Engineer: The target is an archaeal-type ATPase fused to a C-terminal DUF234 domain, from Lachnospiraceae, possibly just one domain of it: MGSVFEDMCKYYTLEQGIQGKFDNFITKVGTWWGTELLLDSNNKKFQQSADIDVVGISDIDKTAVIGECKFKNEKIDKKIYDTLIRRSALISGKYRIIKYIFFSLSGYTEWFDSFNDTNVILLTIHDLYN

The starting binder is a nanobody, numbered sequentially along its chain: QVQLQESGGGLVQPGGSLRLSCAASGDTSNITAVGWYRQAPGHQRELVAVKFGSDISIYTESVKGRFTISRDNARKMVYLQMNSLKPEDTAVYYCNALASSYEDGWSLSDRYWGQGTQVTVSS

The predicted pose of the binder on its target:
């Protein structure tokens, strides 16, 4: 069930990208996974697994959009937002990130009420159908 | 690599029905979405229907309730049942598949297209 919704999010991202709706044309879409290096509460480095649910790329322009899909009963909050922004660094050595996309089943917490960043796109499952 | 071949197009009167078929061959195990697009003369290619997995189908508004996309994995076929056809449905219809591949921490998907089949709705 979750993988079907991730496929829908990737398909939506590609459809919007080939129409130029992210300021550049995105021609491929997928998922990235690997590891990230973080600091614990004692400032010691540790590794953990990481993924980026949606990655749309242009190999010609060396640009990307990246996204997070949350199709759970929980709203997307600041922590989920911060995590995607942090993980952009795992891609940005090769691609310039031009948009960040969030797809939520249950919506967004009140932290987003005054949110104003034109490079961040906040969507719900209803936006995928319309 | 995925190859797609459409069939089933033709001339039909308004109100009639057609069933388009799309045969998929090659590496079909990684297809994550299948769909139909259409292009009328002087227009851009537009989405008609897309199917994700076994349960989720999305249609452009102008065909909802009249067209049905389906997939037969055993026969490697994708279908578009078109009922209550209208002259504005006249177009070349293209089968489309999104198929993924894995490489070094990436799962990237490419779109594959058939050559198209003409549907003409006229009295």
């Amino acid at each position: 069930m979750g993988s079907v919704f991730e496929d829908m999010c990737k398909y939506y991202t590609l459809e919007q990208g080939i129409q130029g709706k992210f300021d550049n044309f995105i021609t491929k879409v997928g998922t990235w996974w690997g590891t990230e290096l973080l600091l614990d509460s004692n400032n010691k480095k540790f590794q953990q697994s990481a993924d980026i649910d949606v990655v749309g790329i242009s190999d010609i322009d060396k640009t990307a959009v990246i996204g997070e899909c949350k199709f759970k009963n929980e709203k997307i909050d600041k922590k989920i937002y911060d995590t995607l922004i942090r993980r952009s660094a795992l891609i940005s050595g090769k691609y310039r990130i031009i948009k960040y996309i969030f797809f939520s089943l249950s919506g967004y917490t009140e932290w987003f009420d005054s949110f104003n960043d034109t490079n961040v796109i906040l969507l719900t499952i209803h936006d995928l159908y319309n | 690599q995925v190859q797609l071949q459409e069939s089933g197009g033709g001339l039909v009167q308004p109100g009639g029905s057609l069933r388009l078929s799309c045969a998929a061959s090659g590496d079909t195990s990684n297809i994550t979405a299948v769909g139909w697009y259409r292009q009328a003369p002087g227009h851009q290619r537009e989405l008609v229907a897309v199917k994700f997995g076994s349960d989720i189908s999305i249609y452009t508004e102008s065909v909802k309730g009249r067209f049905t996309i389906s997939r037969d994995n055993a026969r490697k076929m994708v279908y578009l049942q078109m009922n209550s056809l209208k002259p504005e449905d006249t177009a070349v219809y293209y089968c489309n598949a999104l198929a993924s591949s894995y490489e070094d921490g990436w799962s990237l998907s490419d779109r594959y297209w058939g050559q198209g089949t003409q549907v003409t709705v006229s009295s």

Where does it sit?

Analyst: Its CDR1, CDR2 and framework meet a helical face around target M8, Y11 and E15, while CDR3 pairs with a strand at target V29, T31 and W33. All structures and outcomes here are computer predictions, not measurements. Each variant is compared with the reference, the best design so far.

Engineer: Suppose someone swaps in R111G in CDR3. Is that an upgrade for binding?

Analyst: No, a predicted downgrade. The arginine forms a salt bridge with target E15 and lies against L14 and I18. Glycine offers neither charge nor reach, which may be why the variant has no reliable pose.

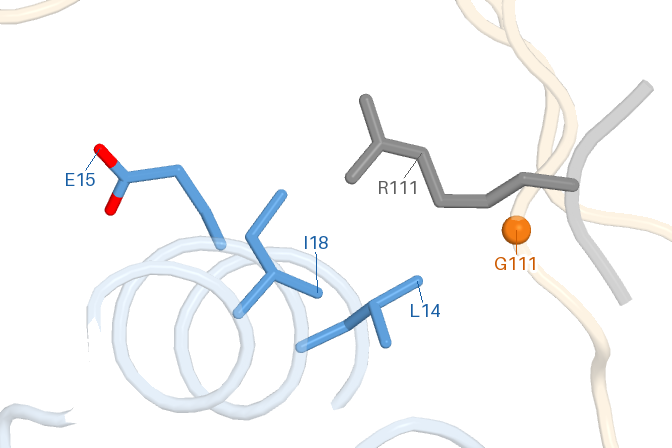
R111G near target L14, E15 and I18, with the old side chain gray, the new one orange and target residues blue. Only one of the repeated predictions is pictured each time, with dashes for its possible hydrogen bonds; some don't hold up in repeat predictions, and the text doesn't count them.

Engineer: Would the V50I variant, in CDR2, outcompete the reference for the target?

Analyst: No, it is expected to lose. The valine rests against target Y11, and with isoleucine the binder's placement becomes uncertain. Perhaps there is no room for an extra carbon.

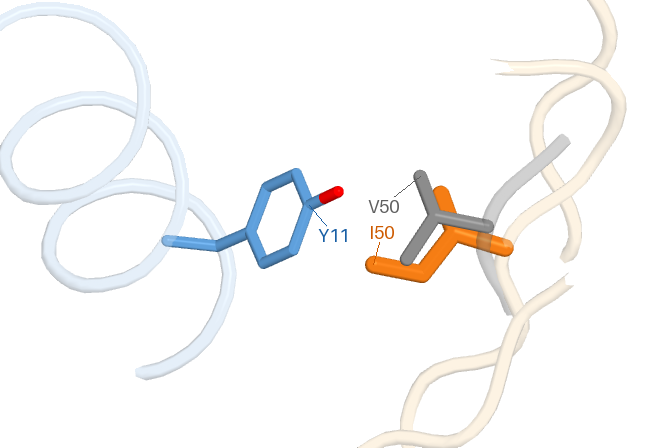
V50I beside target Y11.

Engineer: Explain what D110A in CDR3 does to binding.

Analyst: It impairs predicted binding. The aspartate only grazes target K28, yet alanine leaves no dependable pose. A negative charge near that lysine may matter more than the light contact suggests.

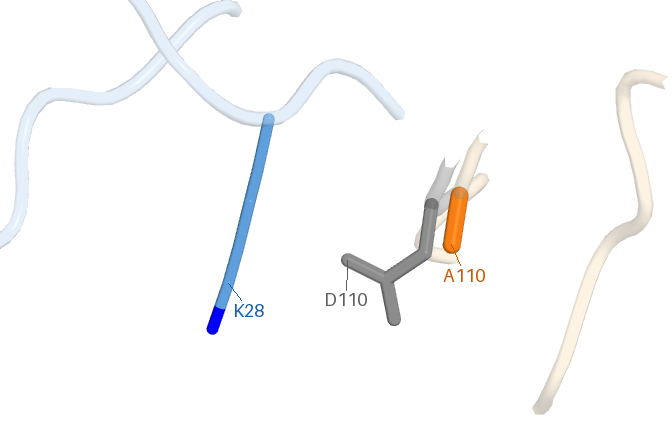
D110A beside target K28.

Engineer: Is G105Q, also in CDR3, an upgrade?

Analyst: Yes, a predicted upgrade, and it enters the reference. Glycine makes a backbone-to-backbone hydrogen bond with target W33. Glutamine keeps it and lays its side chain against W32 and W33, plausibly covering aromatic surface that glycine cannot.

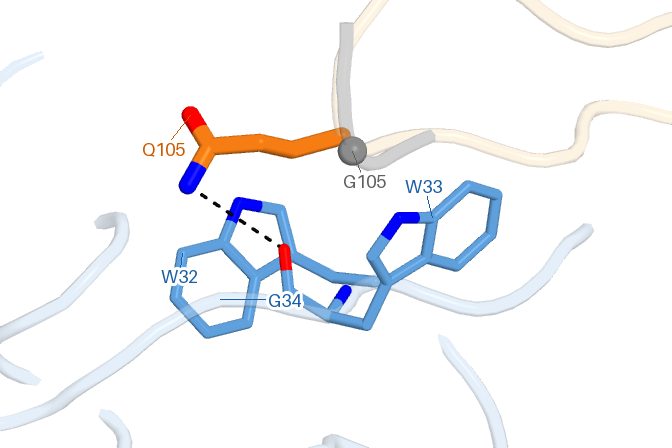
G105Q with target W32, W33 and G34.

Engineer: Would S57A in CDR2 together with Y102P in CDR3 outcompete the reference?

Analyst: Yes, plausibly it would in the model, so both carry forward. Binder position 57 has no lasting target contact either way. The tyrosine leans on target W33, which proline merely brushes, but binder D104 gains a backbone hydrogen bond to W33. Proline may shape the loop favorably, though neither swap can be credited alone.

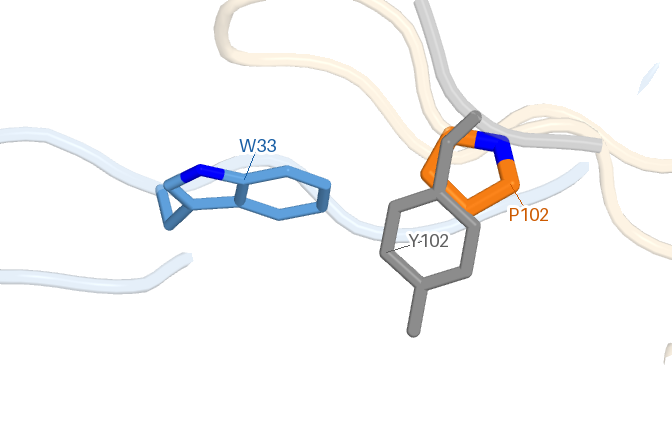
Y102P beside target W33.

Engineer: What does W106F in CDR3 do to binding?

Analyst: It weakens predicted binding. Tryptophan spans target W32, V55, I91 and Y95, while phenylalanine reaches only W32 and V55. Binder D104 also loses its bond to target W33. This hydrophobic patch seems to need the larger ring system.

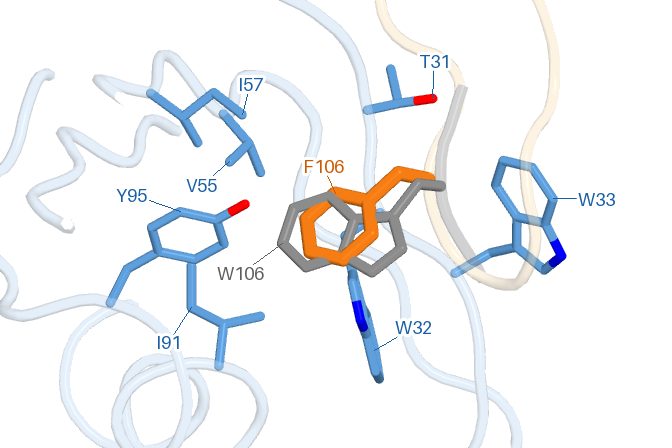
W106F among target W32, V55, I91, Y95 and their neighbors.

Engineer: Suppose F52M goes into CDR2. Would that be an upgrade?

Analyst: No, a large predicted downgrade. The phenylalanine nestles against target D7, M8 and Y11, and the methionine variant has no convincing pose. A flexible hydrophobic chain apparently cannot replace a flat, rigid ring here.

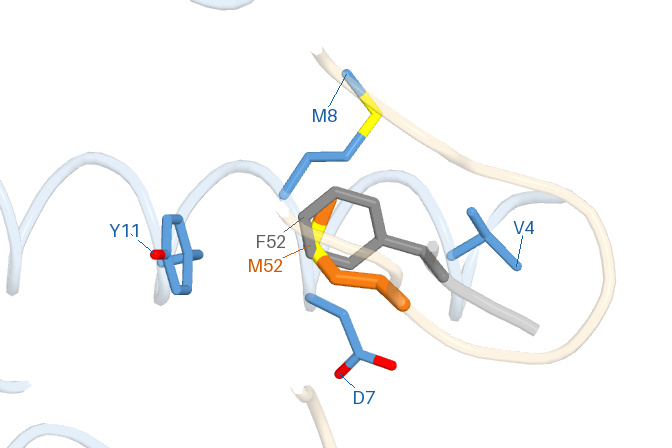
F52M with target V4, D7, M8 and Y11.

Engineer: Would T32S with A33G, both in CDR1, beat the reference?

Analyst: No, it is expected to lose badly. The threonine touches target D7 and the alanine Y11. Each swap removes a methyl group, and the complex no longer models reliably. Lost packing or a looser loop could be responsible, and the two swaps cannot be separated.

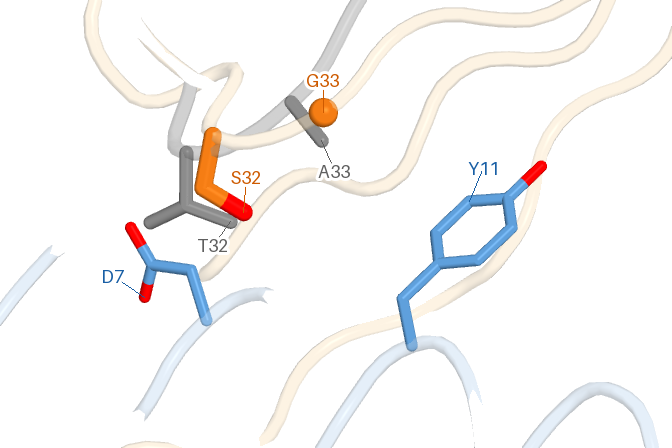
T32S and A33G near target D7 and Y11.

Engineer: Explain what A33V does to binding.

Analyst: It enhances predicted binding and joins the reference. Valine meets target Y11 as alanine does, perhaps filling the space better. Other contacts shift: binder L98 takes up target L14 as binder R111 leaves it, and binder T32 lets go of target D7.

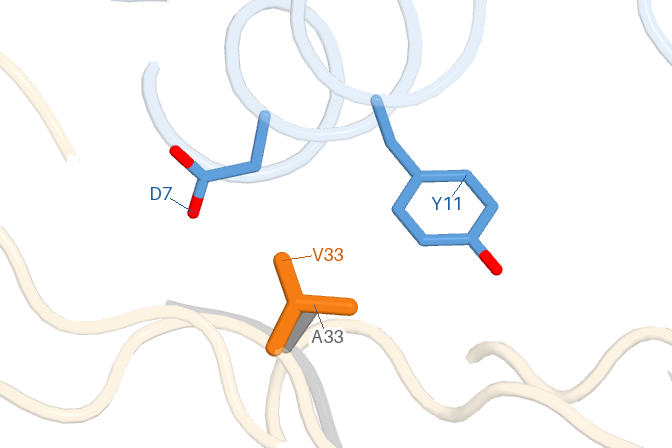
A33V near target D7 and Y11.

Engineer: Is I58T in CDR2 plus D110I in CDR3 an upgrade?

Analyst: No, a downgrade in the prediction. Threonine keeps isoleucine's contact with target Y129, though it is smaller and more polar. In this reference the aspartate forms a salt bridge with target K28, and its replacement holds no contact. That loss fits the D110A result, but I58T may contribute too.

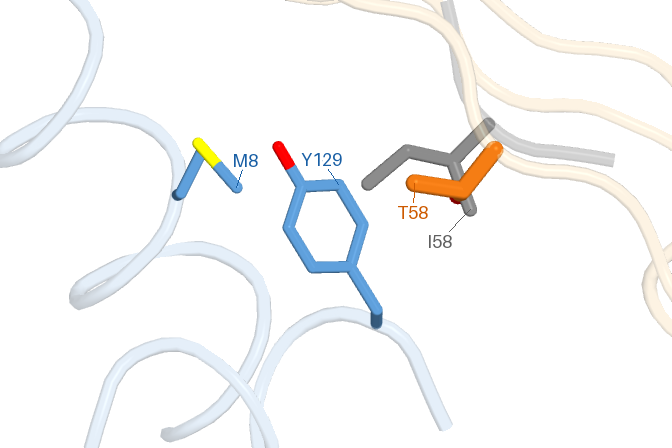
I58T with target M8 and Y129.

Engineer: Would S107L in CDR3 outcompete the reference?

Analyst: No, it is predicted to lose. Both residues make a backbone hydrogen bond with target T31, but leucine adds no packing, and binder V33 loses touch with target Y11. The extra bulk may nudge the binder out of register.

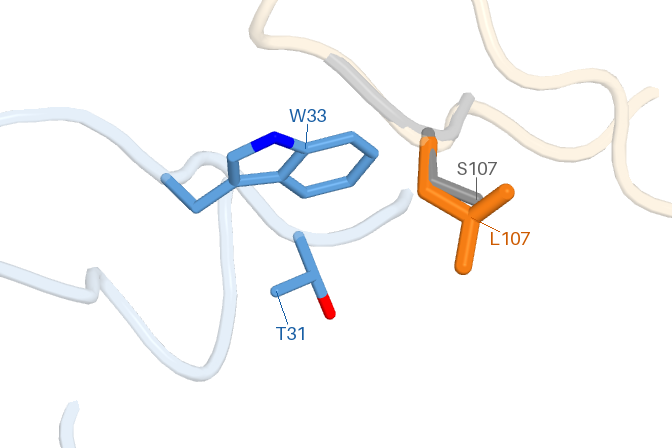
S107L beside target T31 and W33.

Engineer: What do F52D and D110Y together do to binding?

Analyst: They severely impair predicted binding. The ring against target D7, M8 and Y11 becomes an acid that could repel D7, and tyrosine cannot form the salt bridge with target K28. No trustworthy pose emerges, and either swap could be responsible.

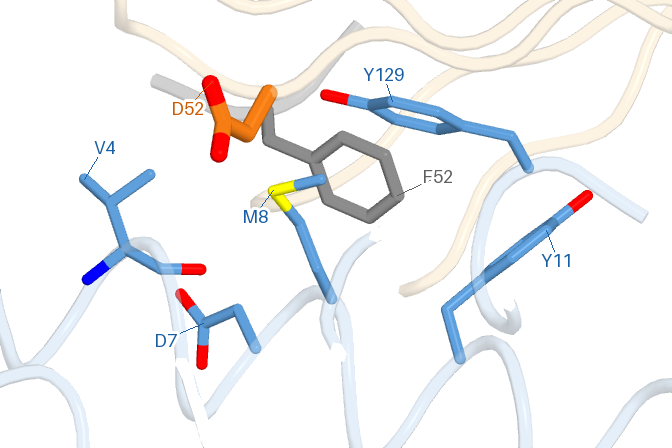
F52D with target V4, D7, M8, Y11 and Y129.

Engineer: Suppose someone swaps in D104G in CDR3. An upgrade?

Analyst: Yes, a predicted upgrade, and it is kept. The aspartate's bond to target W33 is not steady in this reference, and glycine shows no persistent contact either, so contacts don't explain the gain. Glycine might let the loop turn more easily.

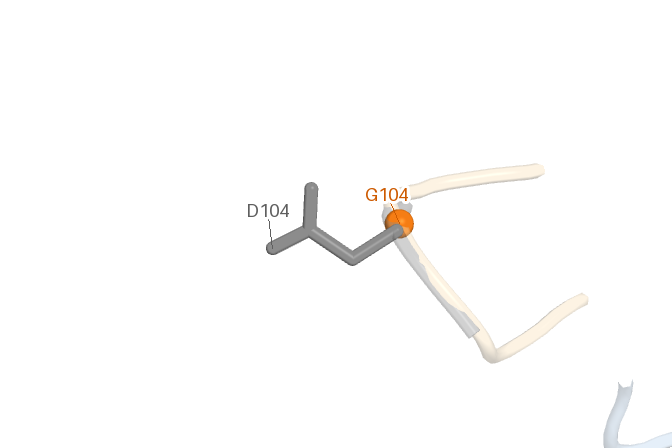
D104G, with no target residue close enough to be drawn.

Engineer: Would S107A outcompete the reference?

Analyst: Plausibly not; they look evenly matched in the model, so serine stays. Alanine preserves the backbone bond to target T31 and adds contact with W33. Taken with S107L, this suggests that small size matters more than the hydroxyl.

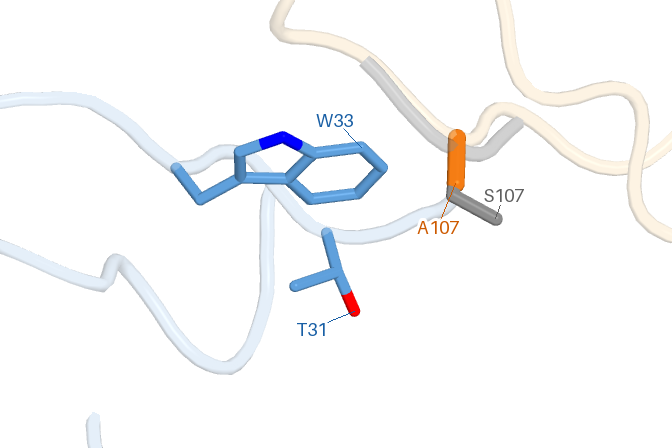
S107A beside target T31 and W33.

Engineer: Explain what S109I in CDR3 does to binding.

Analyst: It leaves predicted binding about unchanged, and the reference stands. Isoleucine retains serine's backbone bond to target V29 and adds packing on K10 and V29, without evident benefit.

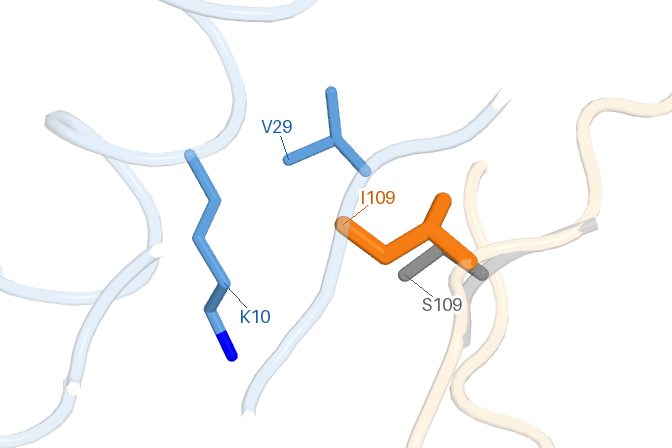
S109I beside target K10 and V29.

Engineer: And is S109L an upgrade?

Analyst: Yes, a predicted upgrade, making it the new reference. Leucine keeps the backbone bond to target V29 with no steady packing of its own, but binder W106 gains target I57 and binder L108 gains target K28. Since isoleucine only ties with serine, greasiness alone seems insufficient. Leucine branches farther from the backbone and may let its neighbors settle better.

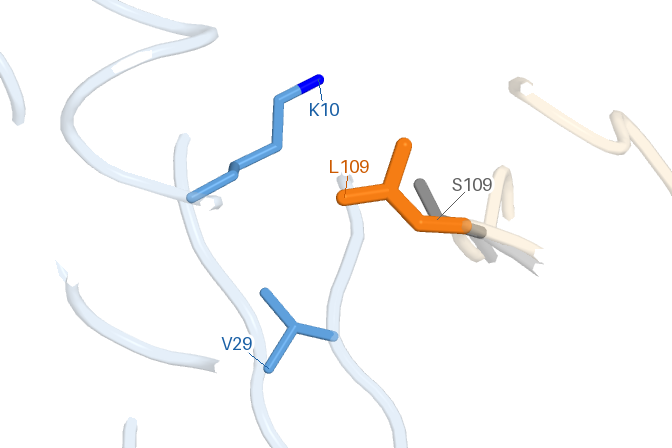
S109L beside target K10 and V29.

Engineer: Which design comes out best overall?

Analyst: The one carrying A33V, S57A, Y102P, D104G, G105Q and S109L. It is predicted to bind far better than the start, with a confidently modelled interface: QVQLQESGGGLVQPGGSLRLSCAASGDTSNITVVGWYRQAPGHQRELVAVKFGSDIAIYTESVKGRFTISRDNARKMVYLQMNSLKPEDTAVYYCNALASSPEGQWSLLDRYWGQGTQVTVSS

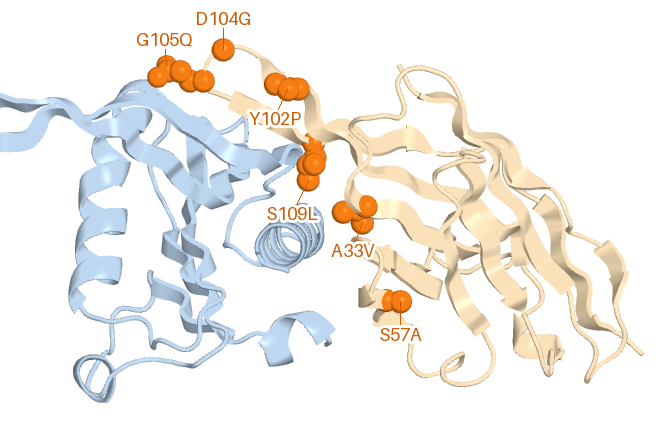
The final complex, with the target pale blue, the binder pale orange and side chains that differ from the start as orange spheres.

Engineer: So what does this target want from a binder?

Analyst: On the helical face, the predictions favor an aromatic F52 against target D7, M8 and Y11, with valines at binder positions 33 and 50. Binder Y37 hydrogen-bonds to target Y11, while binder I56, I58 and L98 supply hydrophobic contact with target V4, M8, Y129 and L14.

Along the strand, they favor backbone pairing of binder positions 105, 107 and 109 with target W33, T31 and V29. The preferred side chains are glutamine at 105, something small at 107 and leucine at 109, with glycine at 104, whose backbone bonds to target W33 in the final model. Binder W106 should stay large to span the hydrophobic patch, and binder R111 and D110 should keep their charges, opposite target E15 and K28.

They argue against replacing the ring at binder position 52, shrinking 106, trimming 32 and 33 together, adding bulk at 50 or 107, and removing either charge.